Side-chain swaps in a minibinder against DNA-binding protein HU

The site on HU, a bacterial protein that bends and compacts DNA, posed a problem of mixed chemistry. Its helices and strands presented a broad spread of aliphatic and aromatic side chains, interspersed with lysines and acidic residues. A binder had to cover the nonpolar surface while leaving those charges either paired or open to water.

Target sequence: MVKTELLGRMVEKLEGKEVKVSKKDMDAIYSAVLETVAEVVKEEGKLTTPIGTFKNTTRGARVGRNPRSGEEIQIAESHALTFKQSKAVKEQFNK

The starting design was an 86-residue minibinder with three helices: GPDPGSPAGQVERAVLMPTDQMSSIAVDILKAGGTEEEFLDKMERLPKENIDPEELPPYQLRLLRRLSAVAWRAVRPVFLRSVANQ

Predicted structure:
Amino acid sequence: MVKTELLGRMVEKLEGKEVKVSKKDMDAIYSAVLETVAEVVKEEGKLTTPIGTFKNTTRGARVGRNPRSGEEIQIAESHALTFKQSKAVKEQFNK
Amino acid sequence: GPDPGSPAGQVERAVLMPTDQMSSIAVDILKAGGTEEEFLDKMERLPKENIDPEELPPYQLRLLRRLSAVAWRAVRPVFLRSVANQ
Repeated sequence: MVKTELLGRMVEKLEGKEVKVSKKDMDAIYSAVLETVAEVVKEEGKLTTPIGTFKNTTRGARVGRNPRSGEEIQIAESHALTFKQSKAVKEQFNK
Repeated sequence: GPDPGSPAGQVERAVLMPTDQMSSIAVDILKAGGTEEEFLDKMERLPKENIDPEELPPYQLRLLRRLSAVAWRAVRPVFLRSVANQ
């Protein structure tokens, strides 16, 4: 299911509660939540939610090799926001 | 947007679930004339069945409340605009 379809379902749910919102408005709410998740995880390392844990995953700087030439290359330190679903949610989705 | 199967796509999809849940509950509370604090208290209690207590120590609970406050503050102006246009 693509993001746009899910936002549309969320809009329809709120219209059923007599609150008229556009997909643009729902996307703005989603963006605020996503930006906060990224901010909290960057500042605090991780954020645990009912659906799982968002983490700041760091891969250290290292030396690698160009696979064609064998030439040594510098691979810079990198940071990524990652997600791991909770055990309970994983079990619920797969039963 | 990123490929849904990639790590970045997985994060985007994972944010949709709390967004949907928080938006729905926030609208219910706003329609009832409720407050941000009532929403934050409700959001704190909802996930008890689905989170290992060791994964939700007091400091993580405070971070979850911080996220919930942002969600409420993002929903409220959209709700108020909807009411104003009736």

All structures and outcomes here came from computation, and none was checked by experiment. Each mutant was made from the best design so far and compared with it, and every swap refers to a binder position.

Mutant 1. P47A, in helix 2, was predicted to stabilize the complex. The binder's proline had rested against target Pro50, whereas alanine only grazed it. Elsewhere, binder Leu16 gained target Met10, while binder Val11 and Gln60 lost packing against target Phe54 and Thr48, respectively. These contacts did not clearly explain the gain, though alanine may have suited the helix better than proline. The swap was carried forward.

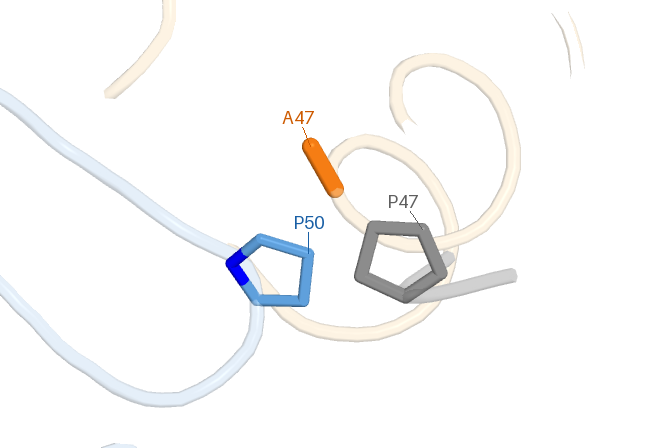
P47A beside target Pro50, with the old side chain in gray, the new one in orange and the target in blue. Only one of the repeated predictions is pictured each time, with dashes for its possible hydrogen bonds; the discussion ignores those that don't recur across predictions.

Mutant 2. The loop swaps I51V/L56A stabilized the modelled complex and were both kept. The shorter valine retained target Thr48 and Pro50 but gave up Thr49, and position 56 had no lasting target contact before or after. Nearby, binder Glu55 gained a salt bridge to target Lys46 and a backbone hydrogen bond to Thr48. Smaller side chains may have let the loop settle differently, but neither swap could be credited alone.

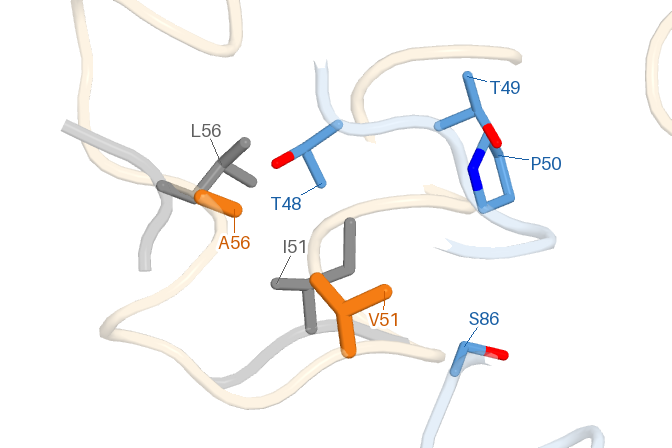
I51V/L56A with target Thr48, Thr49, Pro50 and Ser86.

Mutant 3. K31Q/R66N, in helices 1 and 3, was predicted to destabilize the complex severely and was dropped. Binder Lys31 had hydrogen-bonded to the backbone of target Lys17, while binder Arg66 had lain against target Val40 and formed salt bridges with Glu39 and Glu43. A short, neutral asparagine could not supply that charge pairing, a plausible cause. However, the mutant could not be placed reliably on HU, so its own contacts were unknown.

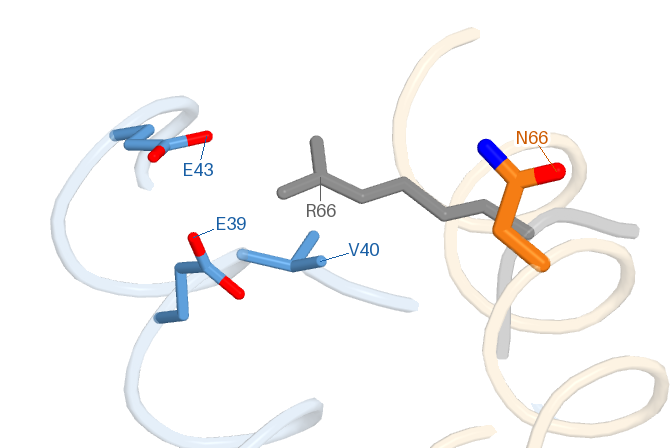
R66N overlaid on the earlier design's pose, with target Glu39, Val40 and Glu43.

Mutant 4. K31A/V70A, also in helices 1 and 3, left predicted stability about the same. Binder Ala31 lost the hydrogen bond to target Lys17, and binder Ala70 kept target Thr36 but no longer reached Ala32. Both lost contacts therefore looked dispensable, which shifted suspicion for mutant 3 toward R66N. Neither alanine was kept.

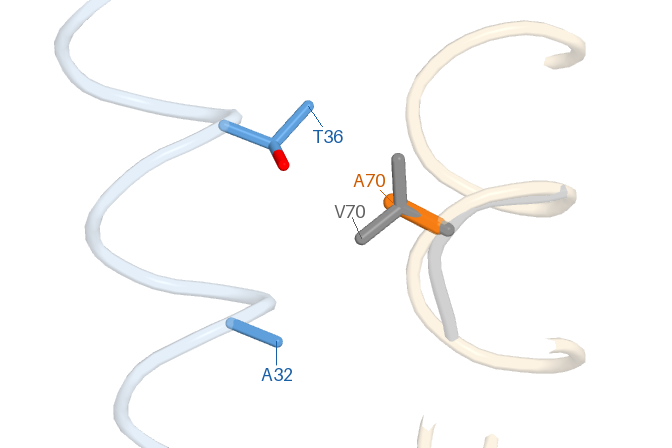
V70A with target Ala32 and Thr36.

Mutant 5. L16S, in helix 1, had no appreciable effect on predicted stability and was not adopted. Leucine had nestled among target Lys3, Leu6, Leu7, Met10 and Tyr30, of which serine reached only Leu6. Gains elsewhere, including a hydrogen bond from binder Tyr59 to target Glu44, may have compensated. Extensive contact alone was evidently a poor guide to whether a side chain was needed.

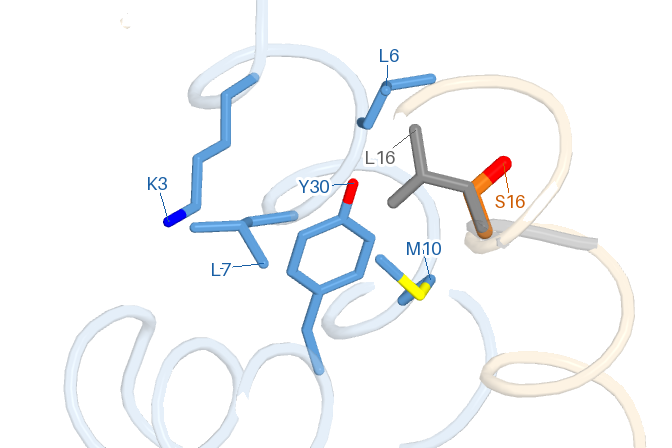
L16S with target Lys3, Leu6, Leu7, Met10 and Tyr30.

Mutant 6. With E54R/L63K, the complex was predicted to be about as stable as before. Loop position 54 only brushed target Lys46, whichever charge it carried. In helix 3, lysine preserved leucine's contacts with target Val40 and Glu44 and added a salt bridge to the latter. The cost of stripping water from the charges may have cancelled that benefit. The pair was set aside.

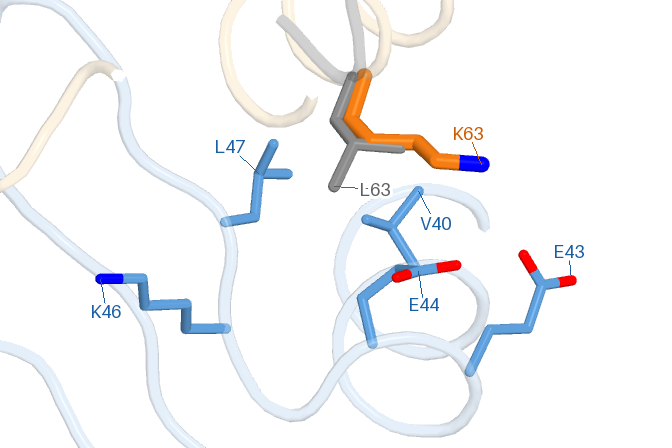
L63K with target Val40, Glu43, Glu44, Lys46 and Leu47.

Mutant 7. M17L/V27Y, both in helix 1, greatly destabilized the predicted complex and was discarded. Binder Met17 had contacted target Ile51 and Phe83, and binder Val27 had sat against target Leu14, Lys17 and Val19. No dependable arrangement emerged for the mutant. Branched leucine may have fitted less well than flexible methionine, or tyrosine may have been too bulky for valine's place.

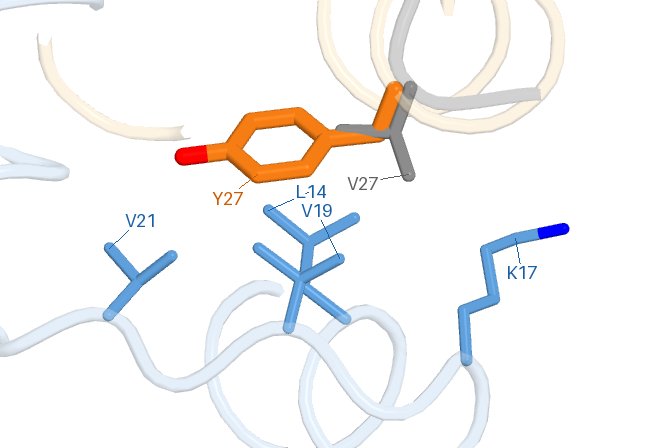
V27Y superimposed on the earlier design's pose, with target Leu14, Lys17, Val19 and Val21.

Mutant 8. A large predicted destabilization followed M17D/R66N, in helices 1 and 3, and neither swap advanced. The binding geometry was left uncertain, but the old contacts suggested two liabilities. Aspartate brought a charge to a position that had faced nonpolar target Ile51 and Phe83, and asparagine removed the positive partner of target Glu39 and Glu43. Either might have been enough.

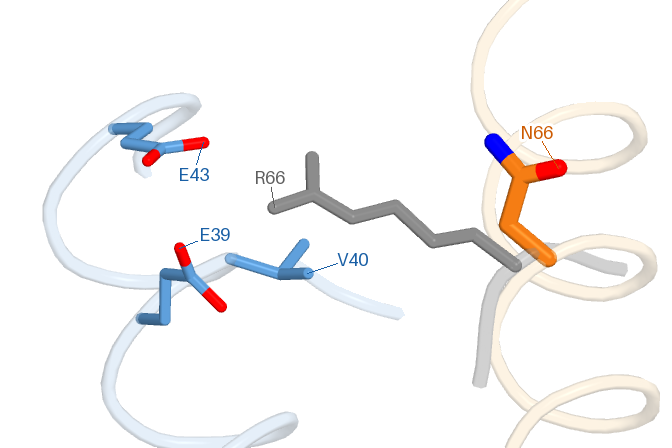
R66N laid over the earlier design's pose, beside target Glu39, Val40 and Glu43.

Mutant 9. L67N/S82F, both in helix 3, was predicted to destabilize the complex sharply and was rejected. Binder Leu67 had covered target Val33, Thr36, Val37 and Leu47, while binder Ser82 had touched target Val19 and hydrogen-bonded to the Lys20 backbone. An amide may have suited the largely nonpolar patch poorly, and phenylalanine added bulk while removing a hydroxyl. The mutant gave no trustworthy structure to distinguish these explanations.

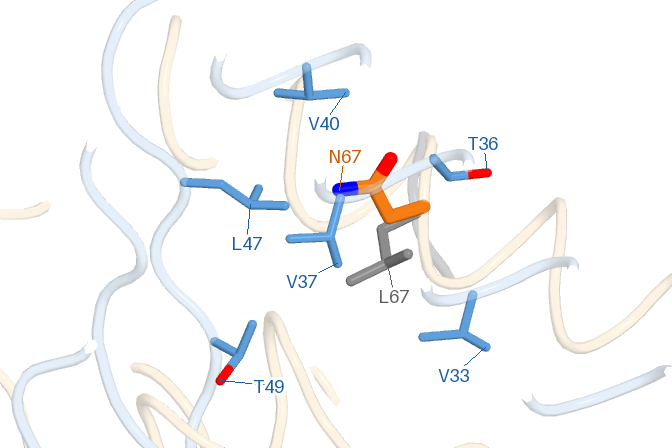
L67N overlaid on the earlier design's pose, with target Val33, Thr36, Val37 and Leu47.

Mutant 10. The helix 1 pair M17I/S24D strongly destabilized the computed complex and was not kept. Binder Met17 had met target Ile51 and Phe83, whereas binder Ser24 had only skimmed target Lys13, Leu14 and Lys17. The new contacts could not be assigned with confidence. Replacing Met17 had again accompanied a large loss, hinting that its unbranched shape mattered, although a second swap was present every time.

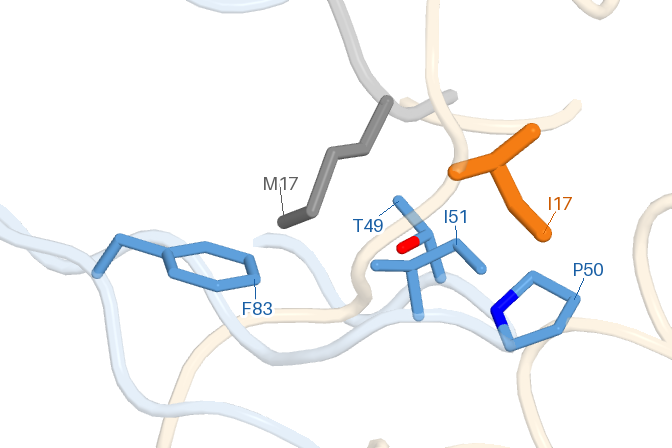
M17I superimposed on the earlier design's pose, with target Thr49, Pro50, Ile51 and Phe83.

Mutant 11. L46M, in helix 2, was predicted neither to stabilize nor to destabilize the complex noticeably. Methionine leaned on target Pro50 as leucine had, suggesting that either medium-sized nonpolar side chain could cover the ring. Leucine stayed.

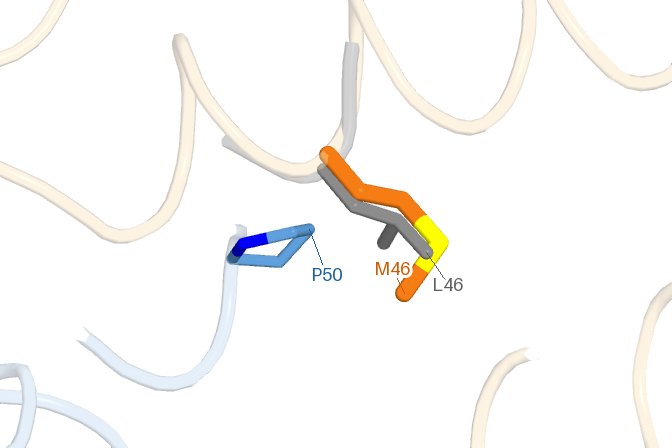
L46M beside target Pro50.

Mutant 12. P18L/V51G, in helix 1 and the loop after helix 2, was predicted to stabilize the complex and became the best design so far. Leucine kept proline's contact with target Phe54 and extended to Thr49 and Ile51. Glycine gave up valine's packing against target Thr48 and Pro50, but binder Asn50 gained a backbone hydrogen bond to target Ser86, and binder Asp52 bonded to the backbone of target Lys87. Better nonpolar coverage and a more flexible loop could both have contributed. Binder Met17 lost its contacts with target Ile51 and Phe83, so those were apparently unnecessary in this setting.

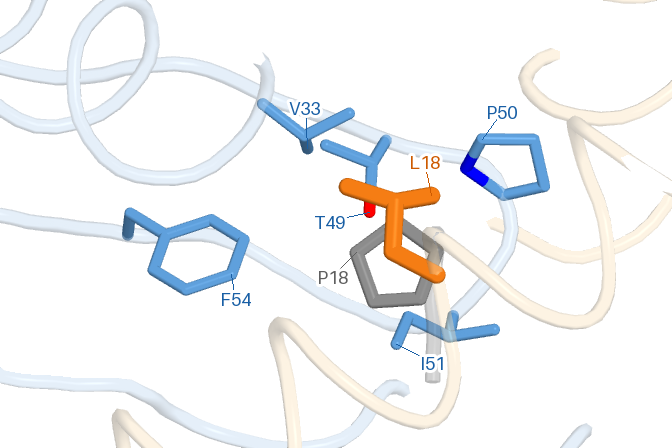
P18L with target Val33, Thr49, Pro50, Ile51 and Phe54.

Mutant 13. S24H/K31Q, in helix 1, made little difference to predicted stability and was passed over. Histidine engaged target Lys13, Leu14 and Lys17 more fully than serine and hydrogen-bonded to Lys17, but binder Val27 lost target Lys17 and Val19, perhaps an even trade. Glutamine preserved the bond to the target's Lys17 backbone, further suggesting that K31Q had not been the main problem in mutant 3.

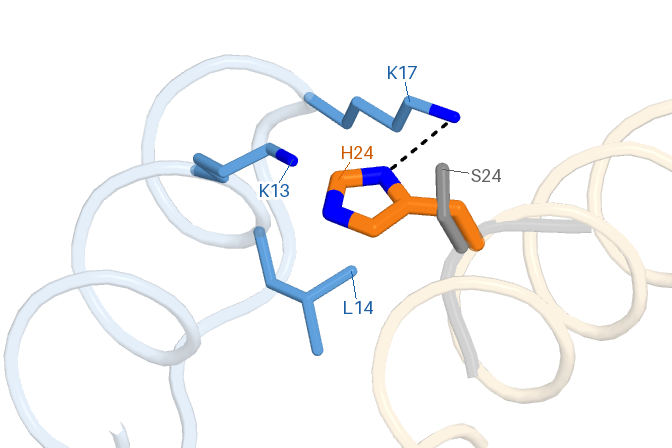
S24H with target Lys13, Leu14 and Lys17.

Mutant 14. Predicted stability held roughly level with V78W, in helix 3. Tryptophan retained valine's contacts with target Val21 and Asp25 and added Met26 and Ile29. Meanwhile, binder Arg81 lost its salt bridge to target Asp25, which may have offset the wider coverage. Valine was retained.

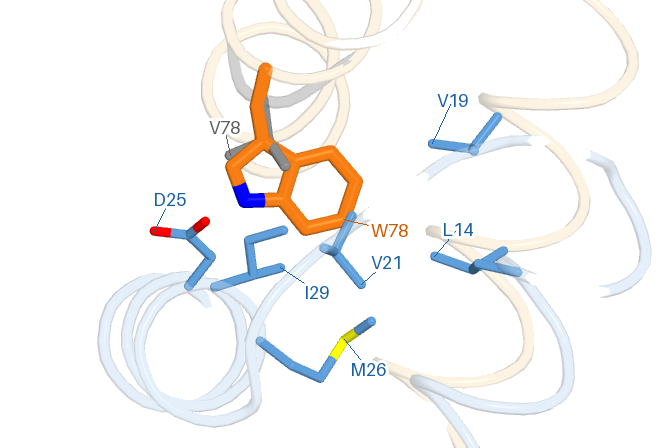
V78W with target Val21, Asp25, Met26 and Ile29.

Mutant 15. S24W/Q60Y, in helices 1 and 3, was about neutral for the modelled complex and went no further. Tryptophan lay along target Lys13 and Lys17, which serine had scarcely reached. Tyrosine kept only a contact with target Lys46, forfeiting glutamine's hydrogen bonds to Lys46 and Thr48. New packing, including binder Ala47 against target Thr49, may have masked a cost of losing those bonds.

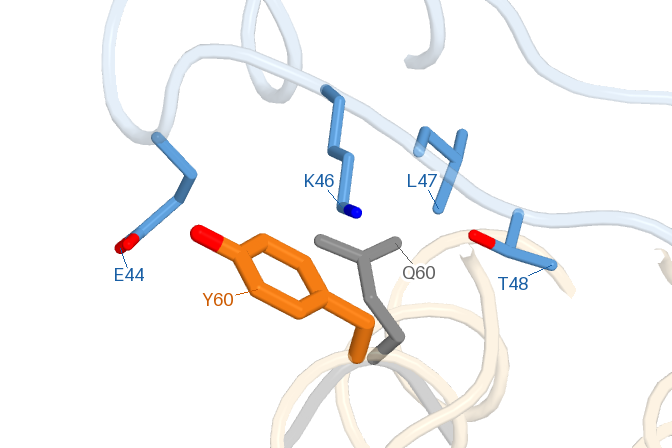
Q60Y with target Glu44, Lys46, Leu47 and Thr48.

Mutant 16. S24D/Y59E, in helices 1 and 3, left the complex with similar predicted stability and was not adopted. Aspartate turned serine's faint contact with target Lys17 into a salt bridge, while glutamate lost tyrosine's hydrogen bond to target Glu44. The effects may have balanced. Tolerance of S24D here pointed toward M17I as the cause in mutant 10, though the surrounding design had since changed.

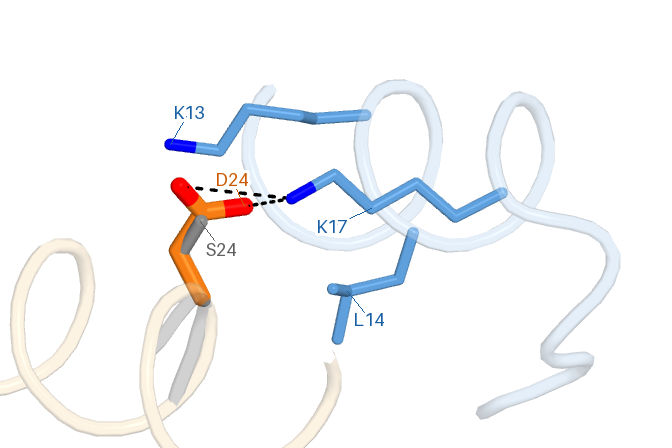
S24D with target Lys13, Leu14 and Lys17.

Mutant 17. No clear shift in predicted stability came from Q10R/S23A, in helix 1. Glutamine had made glancing contact with target Phe83, and arginine found no consistent partner. Alanine, like serine, stayed at the fringe of target Leu14 and Met26. Both positions appeared peripheral, and the swaps were left out.

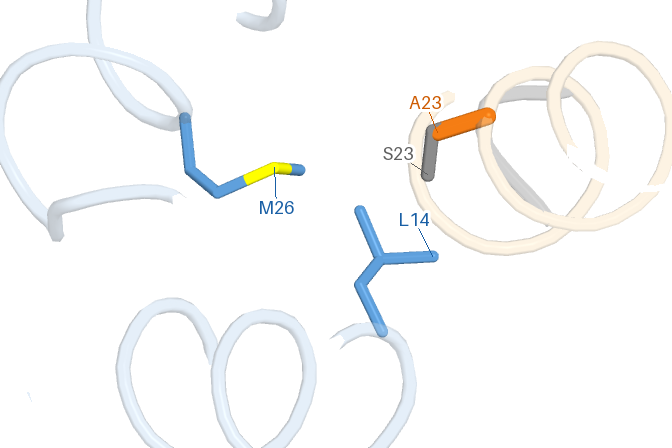
S23A with target Leu14 and Met26.

Mutant 18. E55P/L67K, in the loop and helix 3, was predicted to leave stability essentially unchanged and was not carried forward. Proline lost glutamate's salt bridges to target Lys46 and Lys55 and its backbone bond to Thr48. Lysine gave up target Val33, Val37 and Leu47, kept Thr36 and added Val40. The contacts did not readily explain this tolerance, although binder Met17 regained target Ile51 and binder Leu18 reached target Val33. Lysine's long hydrocarbon stem may have served where asparagine could not, or S82F may have driven the loss in mutant 9.

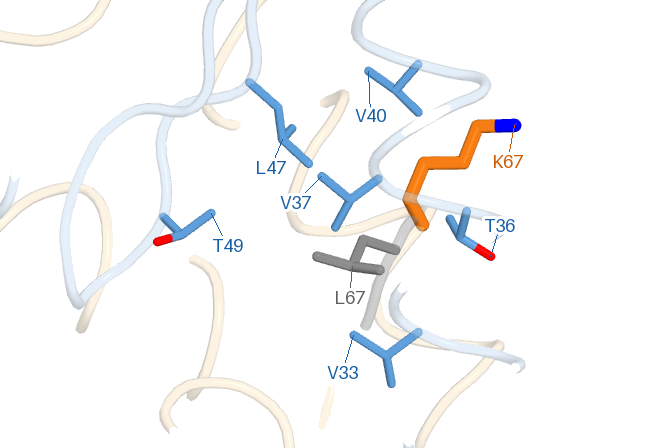
L67K with target Val33, Thr36, Val37, Val40 and Leu47.

The best design overall was mutant 12, which differed from the start by P18L/P47A/I51G/L56A. Its interface was modelled with confidence, and its complex was predicted to be far more stable than the starting one.

Final sequence: GPDPGSPAGQVERAVLMLTDQMSSIAVDILKAGGTEEEFLDKMERLAKENGDPEEAPPYQLRLLRRLSAVAWRAVRPVFLRSVANQ

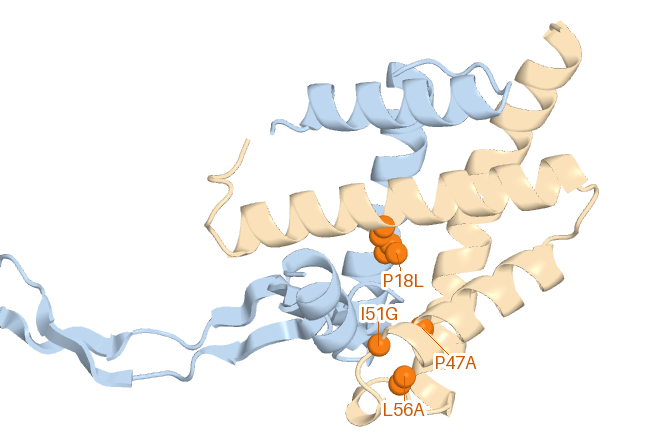
The whole final complex, with the target in pale blue, the binder in pale orange and the side chains that differ from the start as orange spheres.

For HU, the predictions favored broad nonpolar coverage with charged partners around it. In helix 1, binder Ala14, Val15 and Leu18 gathered around target Phe54, and binder Val27 met target Leu14 and Val19. Helix 2 covered target Pro50, while binder Leu67, Ala74, Val75 and Val78 followed the target surface from Val37 to Val21. Binder Asp20, Asp28 and Glu55 paired with target lysines, and binder Arg66 and Arg81 with target acids. Many of these positions were never varied, so their roles rested on modelled contacts alone.

Alanine over proline at binder position 47 was the only gain isolated by a single swap. In combination, the predictions also favored leucine at 18 and small loop residues at 51 and 56. Added contacts at 24, 63 and 78 brought no net predicted benefit in the mutants tried.

The predictions argued for keeping a long, positive side chain at binder position 66 and methionine at 17, although neither was changed alone and Met17 had no steady target contact in the final design. More tentatively, they disfavored bulky aromatics at 27 and 82 and a short polar residue at 67, each of which appeared only in a paired swap with a large predicted loss.